# Designing a minibinder for a mycobacterial MPT63 family protein

The target is an MPT63 family protein from an unclassified Mycobacterium.

Target sequence: MTFTTTTVQAALSATGIAGASIFMAATAAANVQGFGATEQAIDGPLITDYTVSNLRPSDATIPGFQPAGQLYQADVTAKSDAGSIQPQISRFMARAFNGTVYQVVNSGPVPNGLDPSPIDQGQQTSGELYFDVTGQRPVGVVYTDGADDFLVWTRHV

Starting binder: SPIVDWLIAFSFANGLSLPSDDADVVLAGDIPESLRLFRKNAREARRRGDRRTARLYREMYRRLRAYYRELRRRGLA

Backbone model:
């Protein structure tokens, strides 16, 4: 089970995640851990350890960005386990139990945002991710590159 | 609630999305109604030929029912 879920990659689409299709179920069989767990994203020779926690409503103000719904934020740490990695902020989304996804706010600088600059092996950086929640409140955070990596953090597993 | 957390993780791991009203019932911890919804959704998925979705809802039903029977056995529900 774990070996199958970590090596099988199905395409992840923001509009397709809400579906209850067999193909979306295979995609969601990827790594699912509780908030605070560390999960690995593998991009060829590059390996990044991500830790996501503390998904919650946010009262932050993002200069130049007016939320359409309720802003949420989560804490993220990125650590290079192999290679010079660049934290992949645009690959994050928040997910509600009904399957709705909310893309990370990435239109410009955000308060205490995760630094996207490259980091050397063994180094780490921490920051915040923000999500504009226009529907059901999110209960998880998803990272995906649409290929080999599909990581999920959710309430205590 | 540990069972609700398990149901969330299970549906994420399997790519199952509940309709919004059903998700609200489950998140509220209404076990009897959640059991009815899972059985209904399993039957509807089977009727449309979606055997995998039907199996997923039956598994959620079985797990939630076992949890509920244990609560009742211990006088907690």
């Amino acid at each position: 089970m774990t070996f199958t879920t970590t090596t099988v990659q199905a395409a992840l689409s923001a509009t397709g995640i809400a579906g209850a299709s067999i193909f979306m179920a295979a995609t969601a069989a990827a790594n699912v851990q509780g908030f605070g767990a560390t999960e690995q994203a593998i991009d060829g020779p590059l390996i990044t350890d991500y830790t996501v926690s503390n998904l919650r409503p946010s009262d932050a103000t993002i200069p130049g960005f007016q939320p359409a719904g309720q802003l949420y934020q989560a804490d993220v740490t990125a650590k290079s386990d192999a290679g010079s990695i660049q934290p992949q902020i645009s690959r994050f989304m928040a997910r509600a139990f009904n399957g709705t996804v909310y893309q990370v706010v990435n239109s410009g600088p955000v308060p205490n945002g995760l630094d996207p600059s490259p980091i050397d092996q063994g180094q780490q950086t921490s920051g915040e991710l923000y999500f504009d929640v226009t529907g059901q409140r999110p209960v998880g955070v998803v990272y995906t590159d649409g290929a080999d990596d599909f990581l999920v953090w959710t309430r205590h597993v | 609630s540990p069972i609700v957390d398990w149901l969330i993780a299970f549906s994420f791991a399997n790519g199952l999305s509940l309709p919004s009203d059903d998700a609200d019932v489950v998140l509220a911890g209404d076990i009897p109604e959640s059991l009815r919804l899972f059985r209904k959704n399993a039957r509807e998925a089977r009727r449309r030929g979606d055997r995998r979705t039907a199996r997923l809802y039956r598994e959620m039903y079985r797990r939630l029912r076992a949890y509920y029977r244990e609560l009742r056995r211990r006088g907690l529900a």

All structures and binding effects here are computed rather than measured, and they may be mistaken.

## Leu7 to Phe, Phe12 to Ile, Ala66 to Glu

With these three replacements, the binder is predicted to bind more tightly than the starting design. In helix 1, Leu7 only grazes the target's Phe97, whereas Phe7 rests against it, pairing two aromatic rings. The smaller Ile12 keeps Phe12's contacts with target Arg95 and Val152 but gives up Val139 and Thr154. Position 66, in helix 4, stays off the interface.

The binder also resettles, gaining backbone hydrogen bonds from its Ser11 and Leu16 to target Arg95, and between its Leu18 and the backbone of target Asn98. No single replacement can take the credit, and all three enter the baseline, the best design so far.

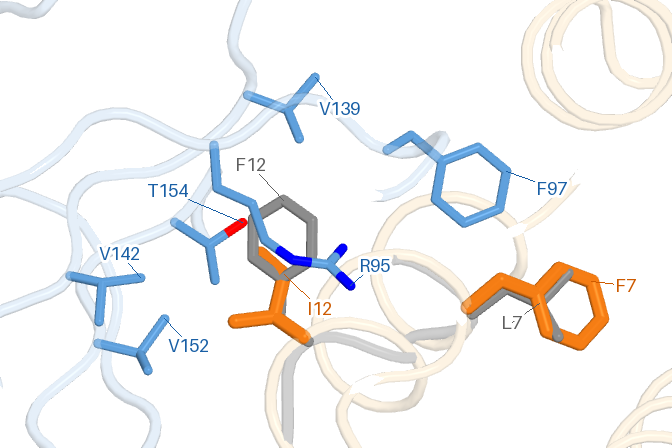
Phe12 to Ile and Leu7 to Phe near target Arg95, Phe97 and Val152, with old side chains gray, new ones orange and target residues blue. Dashes in these pictures mark polar contacts in a single prediction; some don't hold up in repeat predictions, and the text doesn't count them.

## Phe10 to Leu, Leu18 to Gly, Asp24 to Asn

This mutant ranks far worse, and no reliable complex emerges. In the baseline, loop residue Leu18 lies against target Phe97, and Asp24 in helix 2 hydrogen-bonds to target Gln136. Phe10 in helix 1 makes no lasting contact. Glycine removes a hydrophobic side chain and loosens the loop, while asparagine removes a charge. Either could contribute, and none of the three is kept.

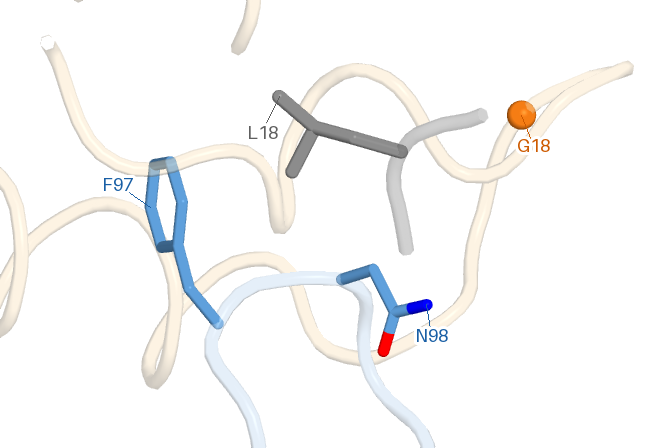
Leu18 to Gly beside target Phe97 and Asn98.

## Leu27 to Lys

Lysine here is expected to hurt badly, leaving the binder without a dependable placement. Leu27, in helix 2, is one of the nonpolar side chains gathered around target Phe97. A charged group probably fits poorly in that cluster, where it would have to give up surrounding water. Leucine stays.

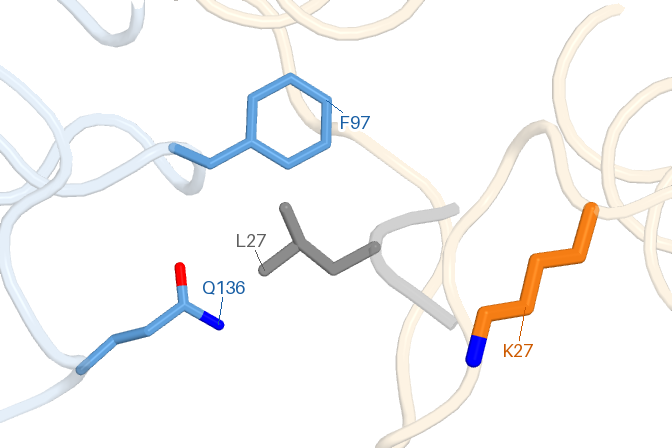
Leu27 to Lys near target Phe97 and Gln136.

## Ser11 to Ala

The modelled interaction gets stronger with alanine. Ser11, in helix 1, touches target Phe97 and hydrogen-bonds to target Arg95 through both side chain and backbone. Ala11 keeps only the Phe97 contact as the binder repositions. A nonpolar group beside the ring, together with alanine's preference for helices, may outweigh the lost hydrogen bonds. Ala11 joins the baseline.

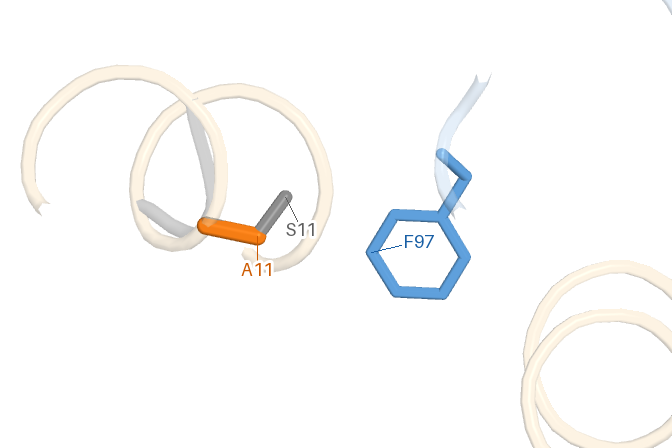
Ser11 to Ala next to target Phe97.

## Arg63 to Ile

The mutant is predicted to bind much more weakly. Arg63, in helix 4, has no regular partner on the target, but Ile63 meets target Phe3, Thr4 and Thr7. The binder moves, and its Ile3, Glu59 and Glu66 also reach the target's N-terminal stretch, while its Phe7 loses target Phe97.

The new hydrophobic patch may draw the binder away from a better arrangement. Added contacts need not improve a design, and Arg63 is retained.

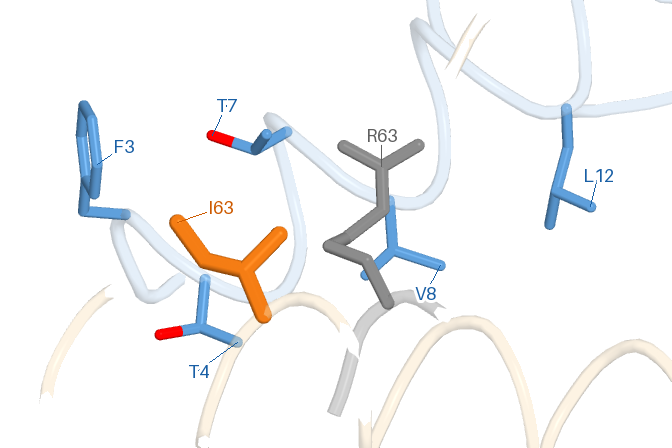
Arg63 to Ile with target Phe3, Thr4, Thr7, Val8 and Leu12.

## Glu59 to Gln

Glutamine ranks worse, so the baseline keeps Glu59. Neither side chain at this helix 4 position makes a persistent contact with the target, and the interface therefore offers no explanation. The negative charge may matter within the binder itself.

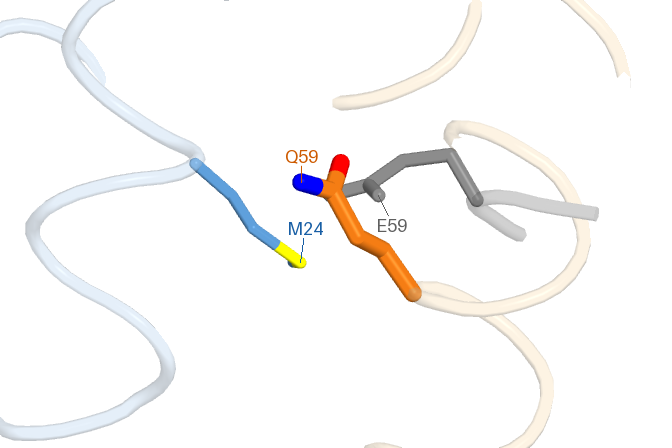
Glu59 to Gln, shown with target Met24.

## Val4 to Ile, Ala13 to Val, Asn14 to His

Together, these helix 1 replacements are expected to help. Ile4 brushes target Arg155, as Val4 does. Ala13 lightly touches target Phe3, Thr5 and Val32, while Val13 lightly touches Val32 and Phe150. His14 loses Asn14's faint contact with target Thr5.

The clearer changes lie elsewhere. As the binder adjusts, the backbone of its Ala11 hydrogen-bonds to target Arg95, and its Leu18 settles against target Asn98. The benefit may come from this improved seating, though it cannot be traced to one replacement. All three are carried forward.

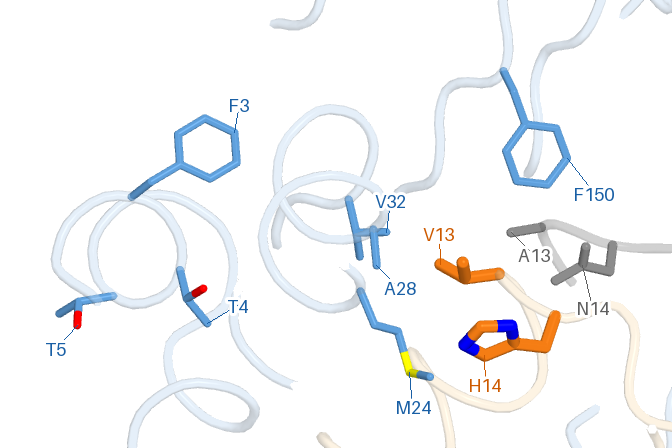
Ala13 to Val and Asn14 to His near target Phe3, Thr5, Val32 and Phe150.

## Arg63 to Ala

Alanine ranks about the same as the baseline, which keeps arginine. The binder moves somewhat, and Ala63 just reaches target Phe3, where Arg63 has no lasting contact. Arginine thus seems dispensable. The earlier penalty more likely comes from what isoleucine adds than from what it replaces.

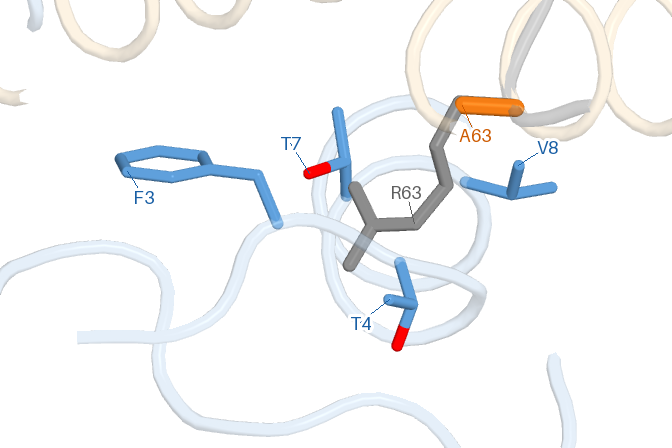
Arg63 to Ala near target Phe3, Thr4, Thr7 and Val8.

## Phe10 to Ile, Ile12 to Val, Arg62 to Ala

This combination is expected to hurt severely, and its bound arrangement is uncertain. Of the original residues, only Ile12 engages the target, at Arg95 and Val152. Valine is a carbon shorter and may underfill that spot. However, Phe10 in helix 1 and Arg62 in helix 4 could support the binder's fold, so the cause is unresolved. The baseline stands.

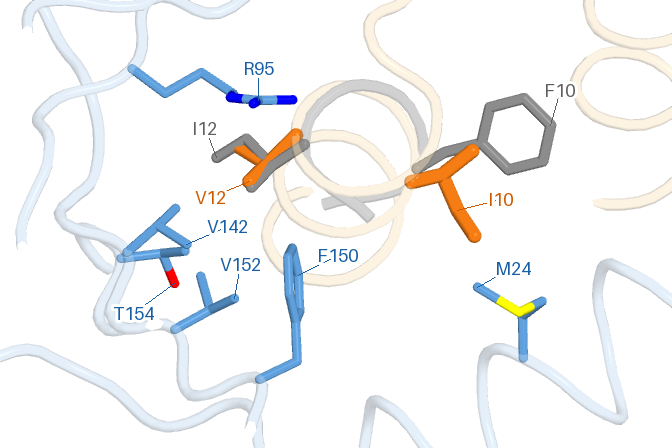
Ile12 to Val and Phe10 to Ile, with target Met24, Arg95, Phe150 and Val152.

## Asp24 to Val

Predicted binding becomes far weaker, with no convincing complex. The binder's Asp24 hydrogen-bonds to target Gln136, which valine's side chain cannot do, and valine is also a poor helix former. The earlier mutant containing Asn24 fares badly too, so aspartate itself may matter, although that mutant carries other changes. Asp24 remains.

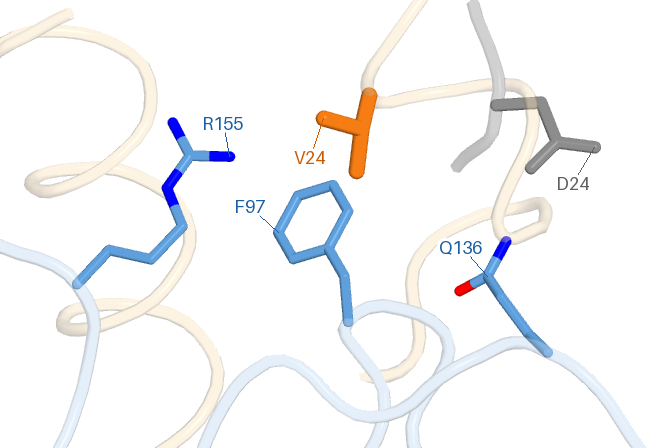
Asp24 to Val near target Phe97, Gln136 and Arg155.

## Ile4 to Val, Val13 to Ala, Ser17 to Ala

The modelled interaction gets much weaker, and the mutant is set aside. Locally, little changes. Position 4 still skims target Arg155, and Ala13 keeps a light touch on target Val32 but not Phe150. In the loop, Ala17 grazes target Phe97 as well as Ser17's neighbors, Asn98 and Gly99.

Yet the binder slips: its Phe7 leaves target Phe97, and its Ala11 and Leu16 lose their backbone hydrogen bonds to target Arg95. Peripheral residues apparently help position the central ones.

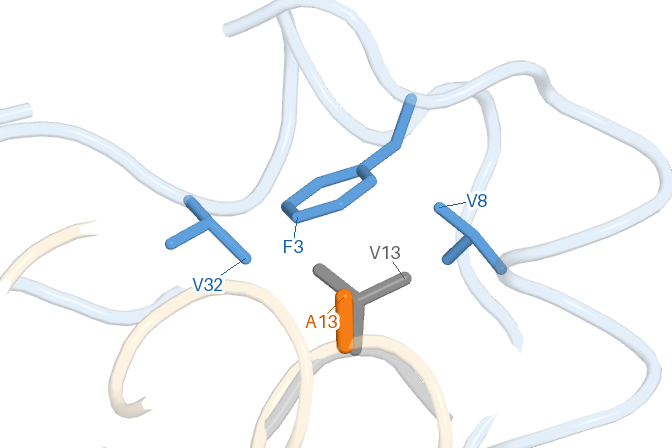
Val13 to Ala near target Phe3, Val8 and Val32.

## Pro2 to Gln, Ile4 to Glu, His14 to Tyr

These replacements rank far worse and yield no trustworthy placement, so they are dropped. All lie in helix 1, where Pro2 and His14 make no consistent target contact and Ile4 only brushes target Arg155. Glutamate might seem a natural partner for that arginine, but no benefit appears in this combination. Such sparse contacts do not explain so large a loss.

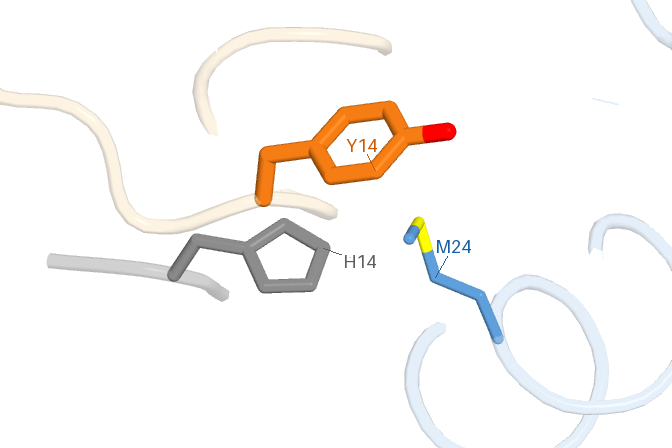
His14 to Tyr, shown with target Met24.

## Pro2 to Arg, Ile4 to Leu, Ala11 to Val

Predicted binding is essentially unchanged, and so is the baseline. Position 2 stays clear of the target, and Leu4 loses the marginal contact with target Arg155. Val11 preserves both of alanine's interactions, with target Phe97 and through the backbone with target Arg95. The binder moves, however, and its Leu18 no longer lies against target Phe97 and Asn98. Position 11 seems to tolerate a slightly larger nonpolar group, at least in this company.

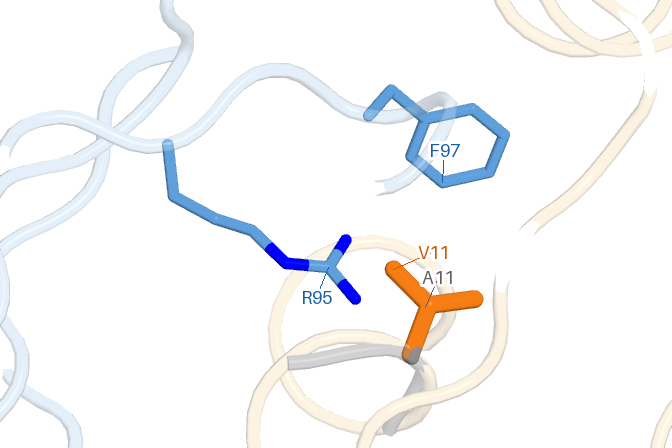
Ala11 to Val beside target Arg95 and Phe97.

## Phe7 to Ser, Ala23 to Met, Glu59 to Ala

The mutant ranks far below the baseline, with no credible bound structure. The binder's Phe7 normally contacts target Phe97, and Ala23 in helix 2 fits against target Phe97 and Asn98. Serine removes a ring, while methionine may crowd a space suited to a methyl group. Ala59 also removes the charge whose loss is unfavorable in the Gln59 mutant. Any of these could contribute, and none is adopted.

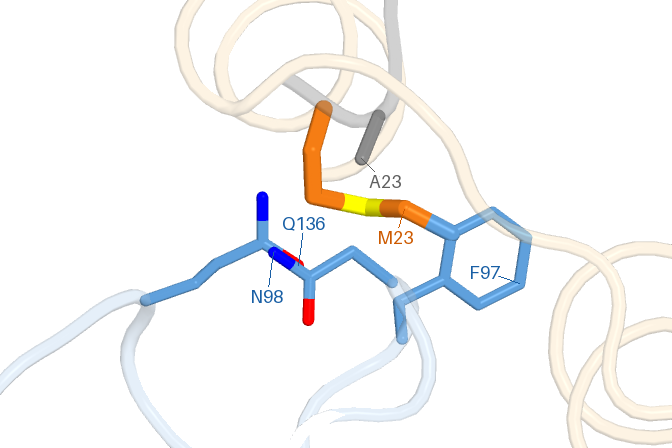
Ala23 to Met near target Phe97, Asn98 and Gln136.

## Asp5 to Pro, Leu27 to Ile, Glu59 to Ser

A large loss is predicted for this set, and the binder cannot be placed with confidence. Asp5, in helix 1, forms a salt bridge with target Arg155 and touches target His156. Proline cannot form that bridge and may distort the helix. Ile27 changes the shape offered to target Phe97, and Ser59 again removes a charge away from the interface. These effects cannot be separated, and the baseline is retained.

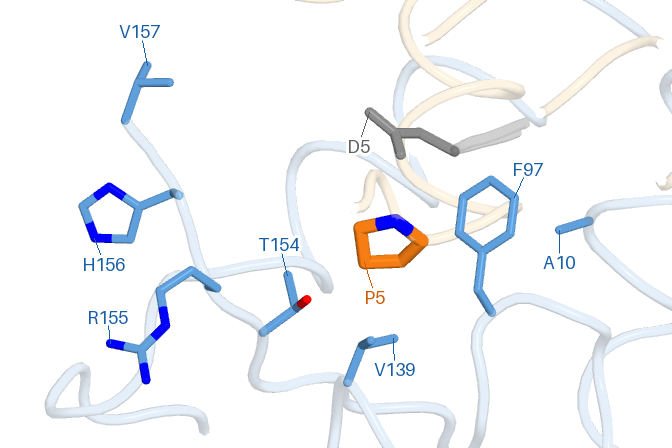
Asp5 to Pro near target Val139, Thr154, Arg155 and His156.

## Ser17 to Asn

Asparagine is predicted to bind far more weakly, so serine stays. Ser17 has only glancing contacts with target Asn98 and Gly99, and Asn17 adds another with target Arg95. The binder is displaced, however, and its Ala11 loses the backbone hydrogen bond to that arginine.

The same bond disappears in the mutant containing Ala17. Since one substitute is larger and the other smaller, serine's particular shape and hydroxyl may help organize the loop.

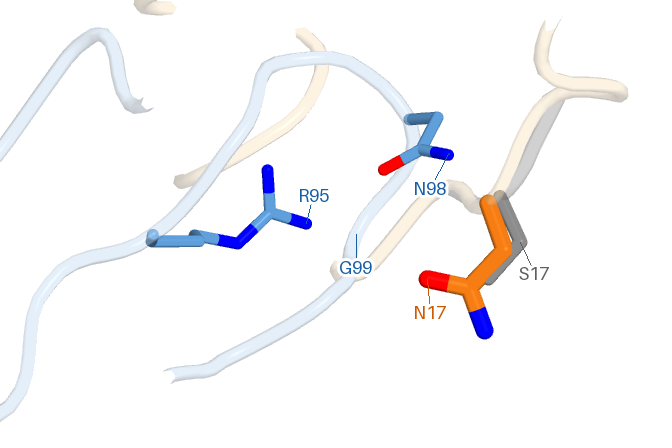
Ser17 to Asn beside target Arg95, Asn98 and Gly99.

## Phe7 to Met, His14 to Asn, Leu27 to Glu

This mutant ranks much worse and gives no reliable complex. The binder's Phe7 and Leu27 both contact target Phe97, so the replacements remove a ring and introduce a charge at the same cluster. His14 has no stable contact, and asparagine is present there in earlier baselines. Given the Lys27 result, Glu27 is a plausible cause, though it is not tested alone. All three are discarded.

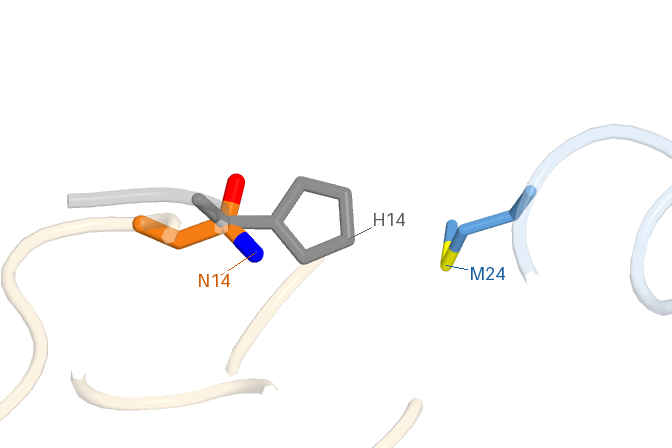
His14 to Asn, shown with target Met24.

## Ile12 to Glu

Glutamate is expected to hurt greatly, and the binder finds no well-defined position. Ile12 lies against target Arg95 and Val152. Although arginine is positively charged, much of its side chain is hydrocarbon, and the surrounding strand surface is largely nonpolar. Burying a carboxylate there probably costs more than a salt bridge could repay. Ile12 is kept.

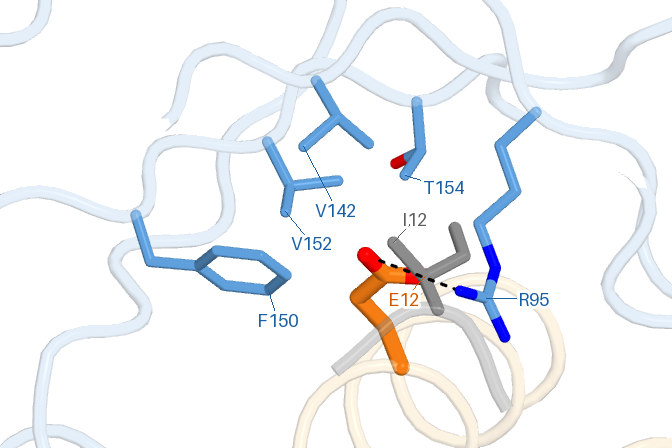
Ile12 to Glu among target Arg95, Val142, Phe150, Val152 and Thr154.

## Tyr57 to Phe

Phenylalanine ranks better and enters the baseline. Neither ring at this helix 4 position makes a sustained target contact, although the binder's placement changes. Removing the hydroxyl might improve the binder's internal packing, but the interface contacts do not explain the gain.

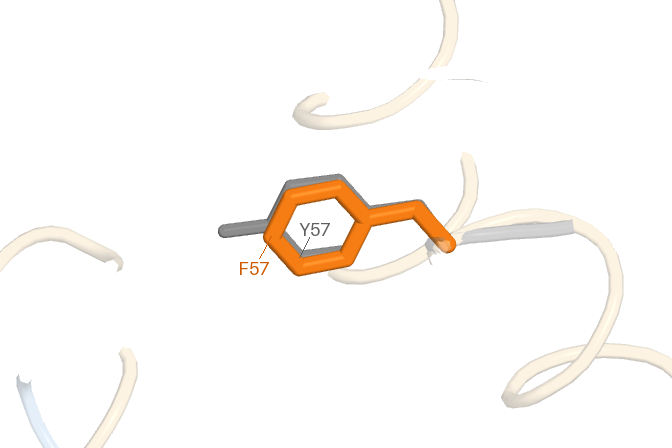
Tyr57 to Phe, with no target residue close enough to be drawn.

## The best design

The Phe57 mutant is the best overall, ranking far better than the start with a confidently predicted interface. It carries Val4 to Ile, Leu7 to Phe, Ser11 to Ala, Phe12 to Ile, Ala13 to Val, Asn14 to His, Tyr57 to Phe and Ala66 to Glu.

Final binder: SPIIDWFIAFAIVHGLSLPSDDADVVLAGDIPESLRLFRKNAREARRRGDRRTARLFREMYRRLREYYRELRRRGLA

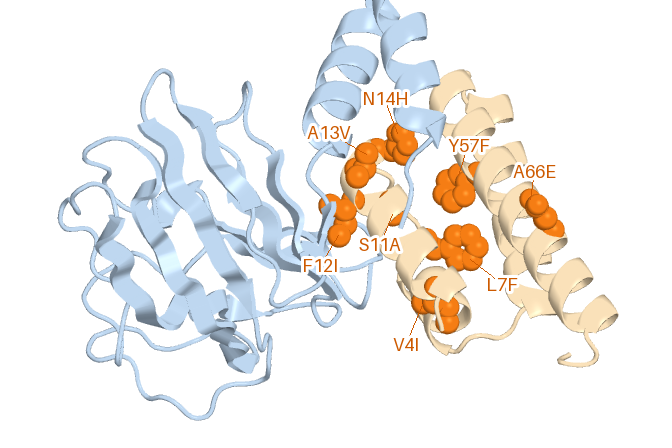
The whole final complex, with the target pale blue, the binder pale orange and side chains that differ from the start as orange spheres.

## What the predictions favor for this target

Above all, the predictions favor a nonpolar cradle for target Phe97. The binder builds it from Phe7, Ile8, Ala11, Leu18, Ala23, Val26 and Leu27, with small side chains at 11 and 23. Nearby hydrophobic contacts extend the interface: Ile8 also meets target Val139, Thr154 and Arg155, Ile12 covers target Arg95 and Val152, and Val13 reaches target Phe3. Ile8 and Val26 are never varied, so their importance is inferred from structure alone.

Polar interactions border this core. Binder Asp5 pairs with target Arg155, Asp24 with target Gln136, and Ser20 with target Asn98 and Gln136. The backbones of binder Ala11 and Leu16 hydrogen-bond to target Arg95, and that of Leu18 to target Asn98. Serine is preferred at binder position 17, perhaps because it supports this geometry.

The changes to avoid are charges at binder positions 12 and 27, a nonpolar substitute for Asp24, and a bulky hydrophobic residue at 63 that can engage the target's N-terminus. Away from the interface, the predictions favor Phe57 and Glu59 in the binder, for reasons the contacts leave open.